The binder covers a surface of a bacterial YgiT-type zinc finger domain-containing protein made up of strands, the N-terminal loop and one face of a helix. Its starting form is a 67-residue minibinder. All structures and binding changes described here are computed predictions, not experimental observations.

Target sequence: MKHEKCEYCDGVVEQAVRRVPFRYKKETIYVDNVPVRVCRRCGEIYYEAEVYKKLEKIAANRTQIKSKVTFPLADYRMADTQ

Starting binder: QIYFSFKELLKLAKKLKKELDAISPFVFVSEKNILFIVFETKKGKKFKLKFKRNEDNRFPLEAEIEN

Structure prediction before any mutation:
């Protein structure tokens, strides 16, 4: 059986490869090259059971992750600057 | 409150497959943190269970059931 219809809209779900954030025990990592299913209409991403299982294993061993990504951090309370 | 791990839910899916005499369970997790277990019986009926994943990657004992 295939998962072909989005659970949240009328869109078609198709396979793709994406970089995804994965939250595990209140911490987030990013995992690249993840085989996912994605809704063409709303963009919702789905993980099949074996993919999700591997994501948990990767996150559980996060001390072994050597690559890093960086993102700017803003503070909503920032004063106006010129 | 009692919560399941992902592995415990996979074991539940295997047990329910046998009890429902289903062809196979299909298990997936959405970005909205909903785990779905979908069964199809040999006669083509589909059953869907939904579990909301919490902040600790655990699933509560109770499920939302949808046909």
């Amino acid at each position: 059986m295939k998962h072909e219809k989005c659970e949240y809209c009328d869109g078609v779900v198709e396979q793709a490869v994406r970089r995804v954030p994965f939250r595990y025990k209140k911490e987030t990592i990013y995992v690249d090259n993840v085989p996912v299913r994605v809704c063409r209409r709303c963009g919702e991403i789905y993980y099949e059971a074996e993919v999700y299982k591997k994501l948990e294993k990767i996150a559980a061993n996060r001390t072994q992750i050597k690559s890093k990504v960086t993102f700017p951090l803003a503070d909503y309370r920032m004063a106006d600057t010129q | 409150q009692i919560y399941f791990s992902f592995k415990e839910l996979l074991k539940l899916a295997k047990k329910l497959k046998k009890e429902l005499d289903a062809i196979s369970p299909f298990v997936f997790v959405s970005e909205k943190n909903i785990l779905f277990i979908v069964f199809e019986t040999k006669k083509g009926k589909k059953f869907k269970l939904k579990f909301k994943r919490n902040e600790d990657n655990r699933f509560p004992l109770e499920a939302e059931i949808e046909n």

The binder's first strand pairs with the target's backbone at Ile45, Tyr47 and Ala49. Each step mutates the running best, which is initially the starting design.

Does the Ser30→Ala variant bind the target more tightly than the running best? No, predicted binding is essentially unchanged, and the mutation is not kept. The binder's Ser30 hydrogen-bonds to the target's Tyr8 and lies against Glu44 and Tyr46. Alanine lacks the hydroxyl and instead makes a backbone hydrogen bond with the target's Tyr47. The binder sits differently, so this says little about the hydroxyl's value.

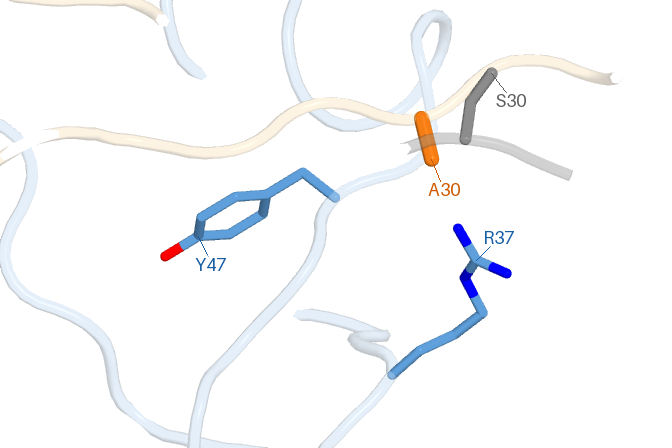
Ser30→Ala near the target's Arg37 and Tyr47, with the old binder laid onto the new pose, the old side chain gray, the new one orange and target residues blue. The close-ups each come from a single predicted structure, whose polar contacts are dashed; only those that persist from model to model count as bonds in the text.

Does Phe28→Thr/Ser30→Ile/Glu31→Leu/Asp56→Glu represent an improvement? No, it is a predicted regression, and the model cannot place the variant reliably. It gives up the ring resting on the target's His3, Glu7 and Tyr46, along with the hydroxyl that bonds to Tyr8. The binder's Glu31 lies along the target's Ile45, while Asp56 only grazes Lys26. No single mutation can be blamed.

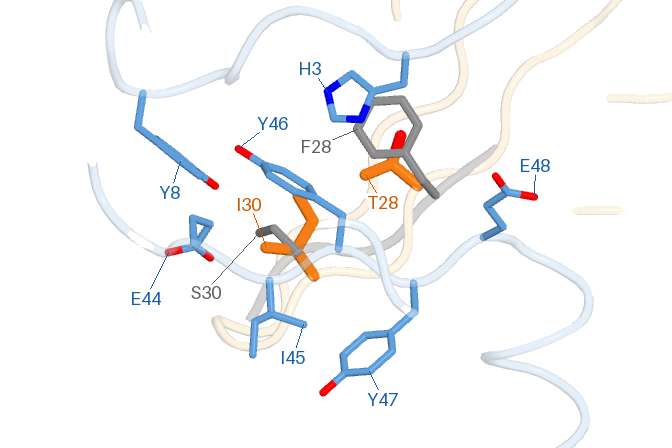
Phe28→Thr/Ser30→Ile, laid onto the earlier pose, with the target's His3, Tyr8 and Glu44 through Glu48.

True or false: relative to the running best, Phe6→Tyr/Phe26→Leu would favor binding. False; it is predicted to disfavor binding, and no dependable pose emerges. The binder's helical Phe6 rests on the target's Ala49, Tyr52 and Lys53, and Phe26 on Glu48. An added hydroxyl may suit the first patch poorly, or leucine may cover the second less well.

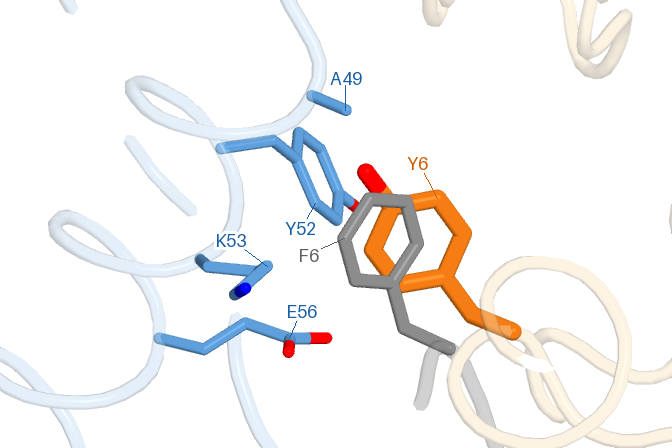
Phe6→Tyr beside the target's Ala49, Tyr52, Lys53 and Glu56.

What's the verdict on Ile34→Leu? Unfavorable, with weaker predicted binding and an uncertain pose. The binder's Ile34, on its second strand, only brushes the target's Tyr8, so the contacts do not explain the loss.

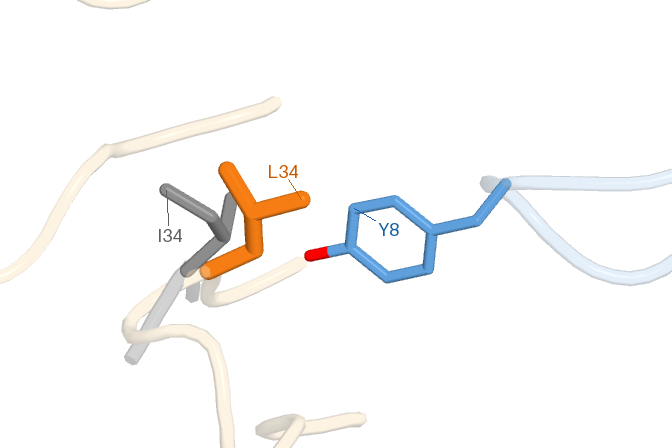
Ile34→Leu beside the target's Tyr8.

Is Phe59→Val likely to be harmful to binding? Yes, the model expects harm and settles on no clear pose. Phe59, on the binder's fourth strand, has only marginal contact with the target's Tyr52. The large ring may instead support the binder's own packing, a role valine would be too small to fill.

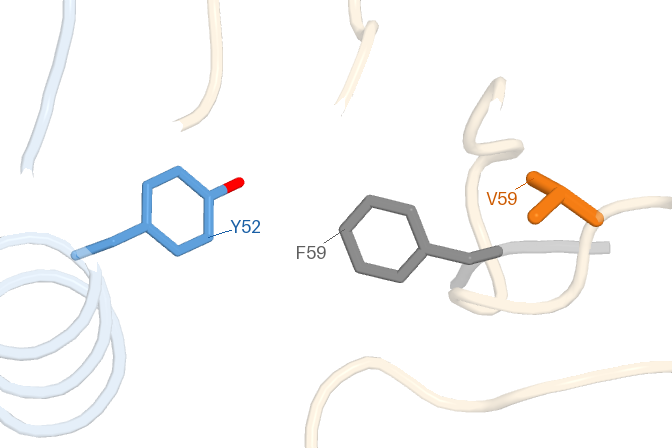
Phe59→Val beside the target's Tyr52.

Does the Phe6→Ala/Phe28→Ala/Phe36→Ala/Phe59→His variant bind more tightly? No; predicted binding is weaker, with no trustworthy pose. The alanines remove rings from the target's helix, from Tyr46 and from Glu7, while histidine is a more polar neighbor for Tyr52. Lost nonpolar surface is a plausible cause, though the contributions cannot be separated.

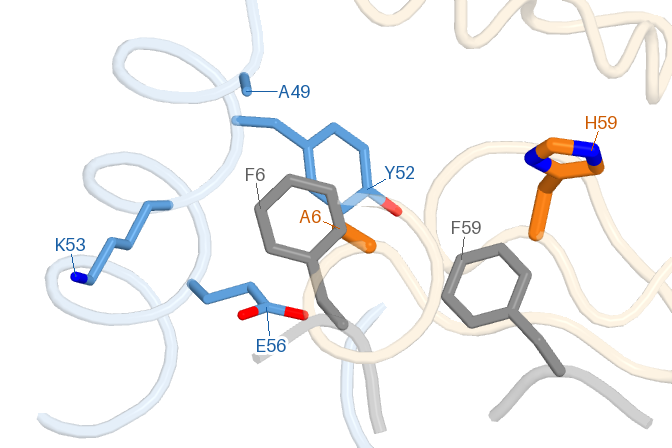
Phe6→Ala/Phe59→His with the target's Ala49, Tyr52, Lys53 and Glu56.

Is Asn57→Gly an improvement? No; predicted binding is neither better nor worse, and the running best stands. The binder's Asn57 hydrogen-bonds to the backbone of the target's Arg23 and Lys25 and touches Tyr24. Glycine has no side chain to offer, so these contacts may be dispensable, but the variant's pose is too uncertain to confirm it.

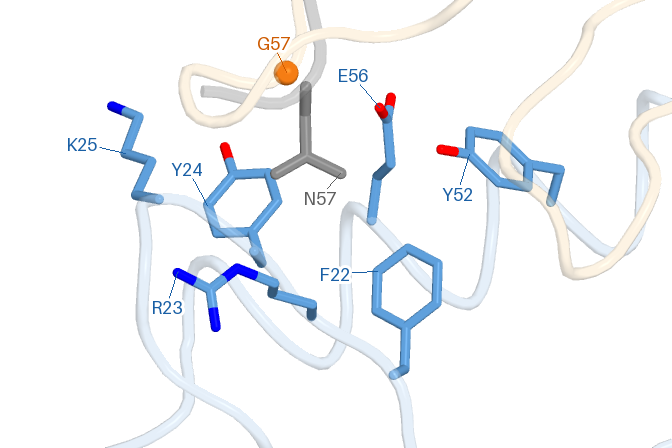
Asn57→Gly with the target's Phe22 through Lys25, Tyr52 and Glu56.

True or false: Phe6→Asn would favor binding. False; the prediction is for weaker binding, without a reliable pose. This step isolates the binder's position 6. A small polar amide probably cannot replace a phenyl ring against the target's Ala49, Tyr52 and Lys53.

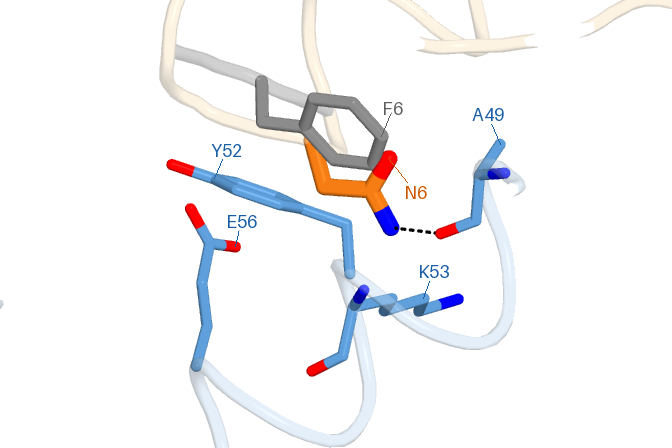
Phe6→Asn facing the target's Ala49, Tyr52, Lys53 and Glu56.

What's the verdict on Phe6→Ser/Val27→Arg? Unfavorable: computed binding weakens, and the binder's placement is unresolved. Serine removes the same ring. The binder's Val27 pairs with and rests on the target's Ala49, where a long, charged arginine may fit poorly, although losing Phe6 could be explanation enough.

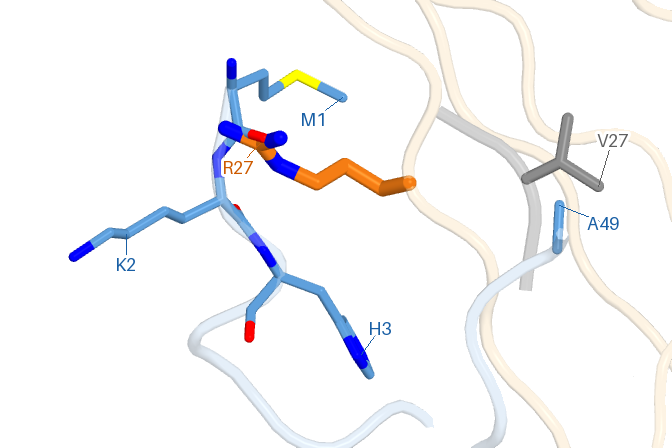
Val27→Arg, laid onto the earlier pose, with the target's Met1, Lys2, His3 and Ala49.

Is Glu40→Met likely to be harmful? No, it is predicted to be neutral, and it is not carried forward. Glu40, on the binder's second strand, has no lasting contact with the target. Methionine lies against the target's Arg23, Tyr24 and Lys25, but in a different pose, so these contacts are not simply added to the old ones.

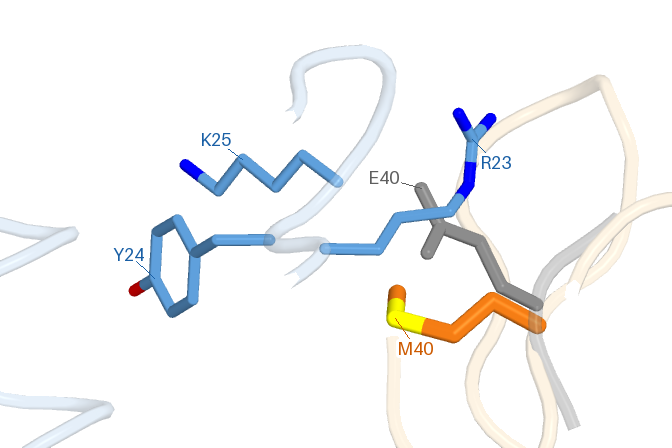
Glu40→Met with the target's Arg23, Tyr24 and Lys25, the old binder laid onto the new pose.

Does the Phe26→Ile/Ser30→Trp/Glu31→Thr/Asp56→Trp variant bind more tightly? No; the model predicts weaker binding and finds no convincing pose. Tryptophan may be too bulky where serine fits among the target's Tyr8, Glu44 and Tyr46. The other mutations alter the neighbors of the target's Glu48, Ile45 and Lys26, leaving the cause open.

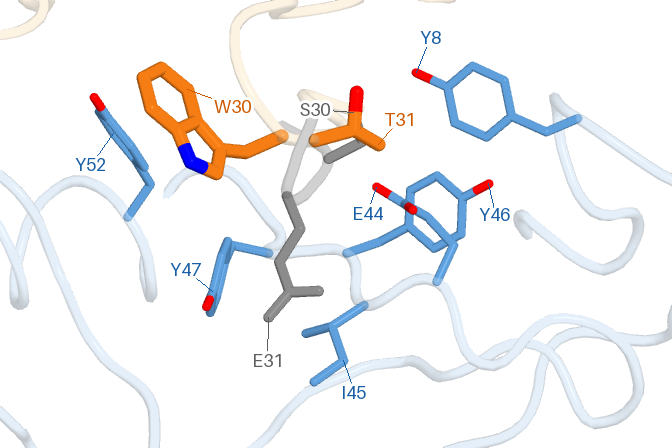
Glu31→Thr/Ser30→Trp, laid onto the earlier pose, with the target's Tyr8, Glu44 through Tyr47 and Tyr52.

Does Asn33→Asp/Phe47→Ile represent an improvement? Yes, a predicted improvement, and this becomes the running best. Neither original residue holds a steady target contact. The binder's new Asp33 forms a salt bridge with the target's Arg23, while Ile47 still has no regular partner there. Charge pairing is the visible explanation, but an indirect contribution from Ile47 remains possible.

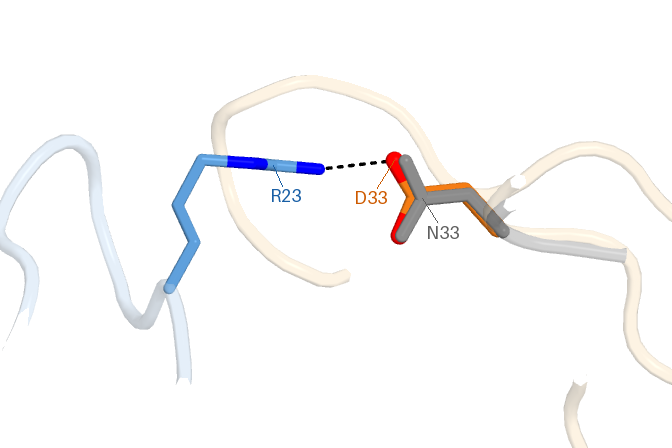
Asn33→Asp beside the target's Arg23.

True or false: Phe6→Trp/Phe28→His would favor binding. False; it is expected to disfavor binding, and the pose is doubtful. In the running best, Phe6 rests on the target's Ala49 and Tyr52, and Phe28 on Glu7 and Tyr46. Both replacements are aromatic, suggesting that size or polarity matters at one or both positions.

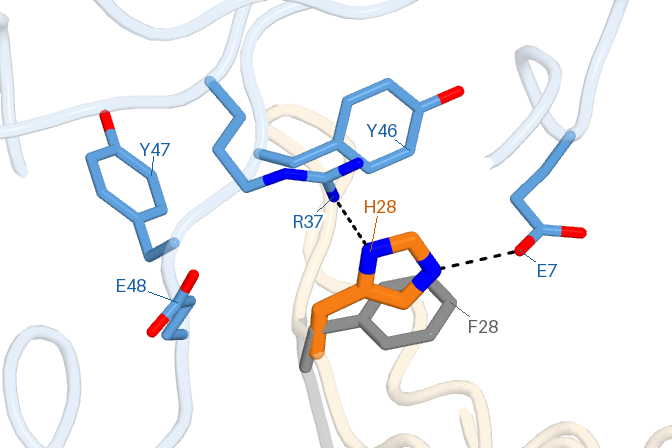
Phe28→His with the target's Glu7, Arg37 and Tyr46 through Glu48.

What's the verdict on Phe36→Asn? Unfavorable, with weaker modelled binding and no well-defined pose. Phe36, on the binder's second strand, lies against the target's Glu7. Asparagine could in principle hydrogen-bond to glutamate, but the ring's broad surface appears more useful.

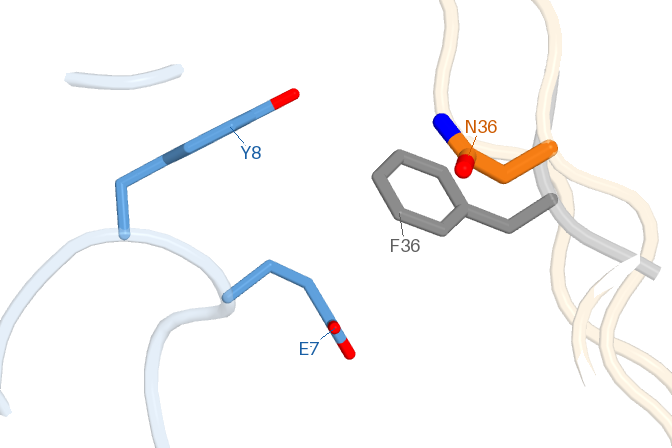
Phe36→Asn near the target's Glu7 and Tyr8.

Is Val29→Trp/Phe36→Ile likely to be harmful? Yes, predicted binding is far weaker, and the model cannot position the variant with confidence. The binder's Val29 pairs with the backbone of the target's Tyr47 and touches Tyr52. Tryptophan could crowd that strand pairing, while isoleucine takes the ring away from the target's Glu7. Either or both may be responsible.

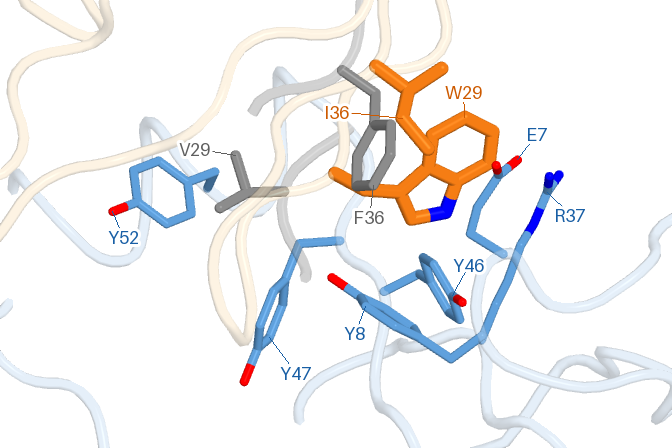
Val29→Trp/Phe36→Ile with the target's Glu7, Tyr8, Arg37, Tyr46, Tyr47 and Tyr52.

Does the Glu31→Gln variant bind more tightly? Yes, it is predicted to bind far more tightly and becomes the running best. In the loop after the binder's first strand, Glu31 places a negative charge close to the target's Glu44. Glutamine keeps the backbone bonds with the target's Glu44 and Ile45, and also rests against and hydrogen-bonds to Tyr47. Relieving repulsion while gaining a polar partner probably explains the benefit. Elsewhere, the binder's Phe59 settles on the target's Tyr52, and Asn57 trades its bonds to Arg23 and Lys25 for one to Glu56.

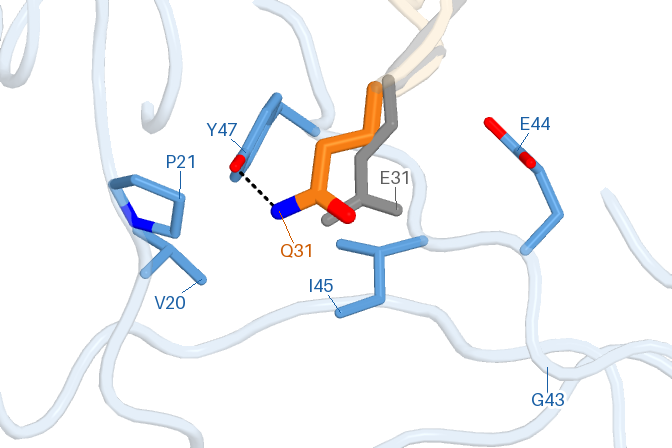
Glu31→Gln with the target's Val20, Pro21, Glu44, Ile45 and Tyr47.

Is Leu9→Val/Phe26→Asp/Ile34→Glu/Pro60→Ser an improvement? Yes, predicted binding improves, and all four mutations join the running best. The binder's Phe26 has been resting on the target's Met1; aspartate keeps that contact, hydrogen-bonds to the His3 backbone and forms a salt bridge with Arg37. Glu34 packs against and hydrogen-bonds to the target's Tyr8, which isoleucine only skimmed. Binder positions 9 and 60 have no steady target contact before or after. The new polar contacts plausibly outweigh a lost salt bridge between the binder's Lys32 and the target's Glu44, but no mutation earns individual credit.

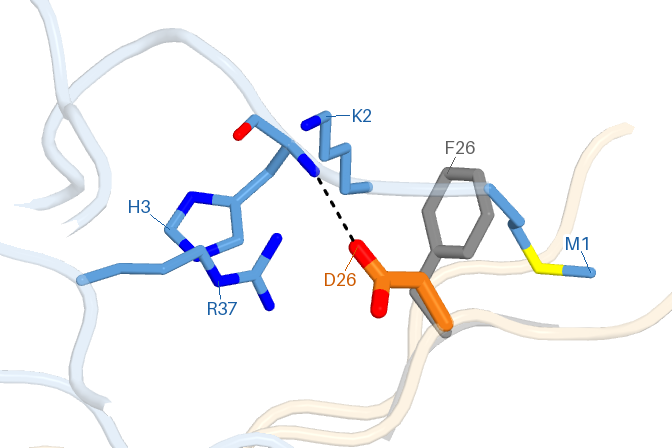
Phe26→Asp with the target's Met1, Lys2, His3 and Arg37.

True or false: Val27→Ala/Glu55→Leu would favor binding. False; predicted binding is about the same, and neither mutation is kept. Alanine retains the backbone bond with the target's Ala49 but loses the packing. Leucine, in a binder loop, still touches the target's Arg23 and Lys26 but gives up the salt bridge with Arg23. The binder's Lys32 regains its bridge to the target's Glu44, perhaps offsetting these losses.

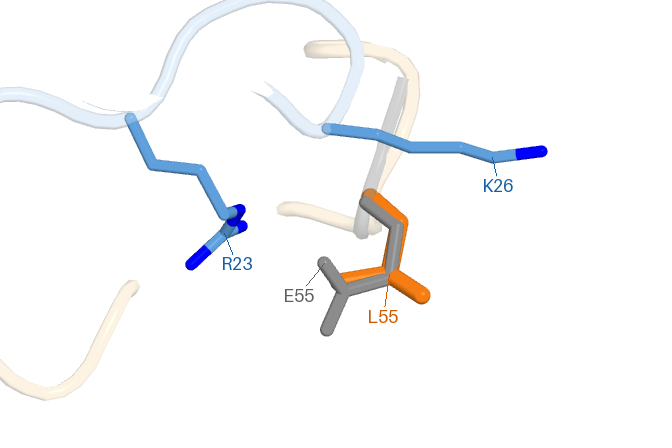
Glu55→Leu beside the target's Arg23 and Lys26.

What's the verdict on Asp26→Trp/Val29→Leu/Gln31→Phe/Glu34→Asp? Unfavorable, with weaker predicted binding, so the running best stands. Trp26 covers the target's Met1, Lys2 and His3 but forfeits the Arg37 salt bridge and His3 hydrogen bond. Leu29 adds packing on the target's Tyr47, and Phe31 reaches Val20 and Pro21 but cannot hydrogen-bond to Tyr47. The shorter Asp34 keeps its bond to the target's Tyr8 without the packing. The binder's Arg53 also loses its bond to the target's Tyr52, though Lys32 again bridges to Glu44. Taken together, the added bulk seems not to repay the lost polar contacts.

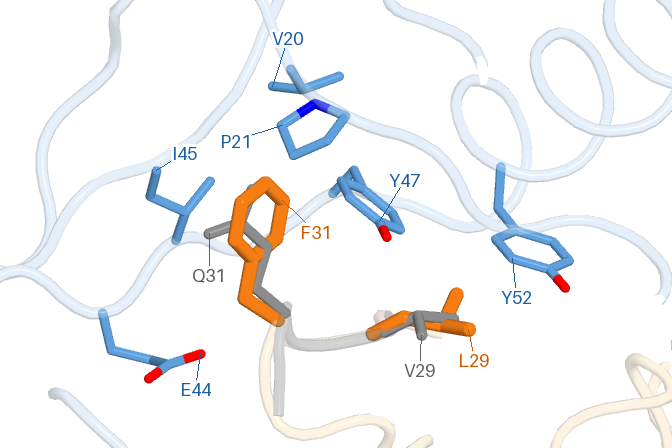
Gln31→Phe/Val29→Leu with the target's Val20, Pro21, Glu44, Ile45, Tyr47 and Tyr52.

The best design overall carries Leu9→Val/Phe26→Asp/Glu31→Gln/Asn33→Asp/Ile34→Glu/Phe47→Ile/Pro60→Ser. It is predicted to bind far better than the starting design, with a confidently modelled interface.

Final binder: QIYFSFKEVLKLAKKLKKELDAISPDVFVSQKDELFIVFETKKGKKIKLKFKRNEDNRFSLEAEIEN

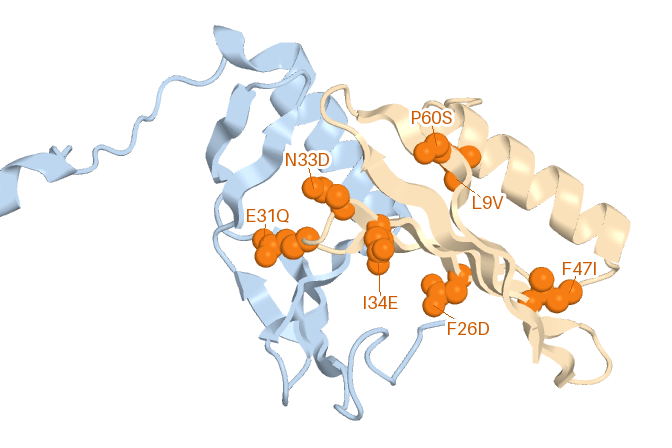
The whole final complex, with the target pale blue, the binder pale orange and side chains that differ from the start as orange spheres.

The predictions favor a binder that pairs its backbone with the target's Ile45, Tyr47 and Ala49, using compact side chains at binder positions 27, 29 and 30. They favor keeping phenylalanine at position 6 against the target's helix, at 36 against Glu7 and Tyr8, and at 59 beside Tyr52. Phe28 on the target's Tyr46 also looks worth keeping, though it is never changed alone.

The clearest preference is for neutral, hydrogen-bonding glutamine at binder position 31, near the target's Glu44 and Tyr47. With less certainty, since they arrive alongside other mutations, the predictions favor acidic side chains at 26, 33 and 34, facing the target's Arg37, Arg23 and Tyr8 respectively. They argue against a negative charge at 31, small or polar replacements for the phenylalanines at 6, 28, 36 and 59, and bulky substitutions that crowd the paired strand or displace its polar contacts.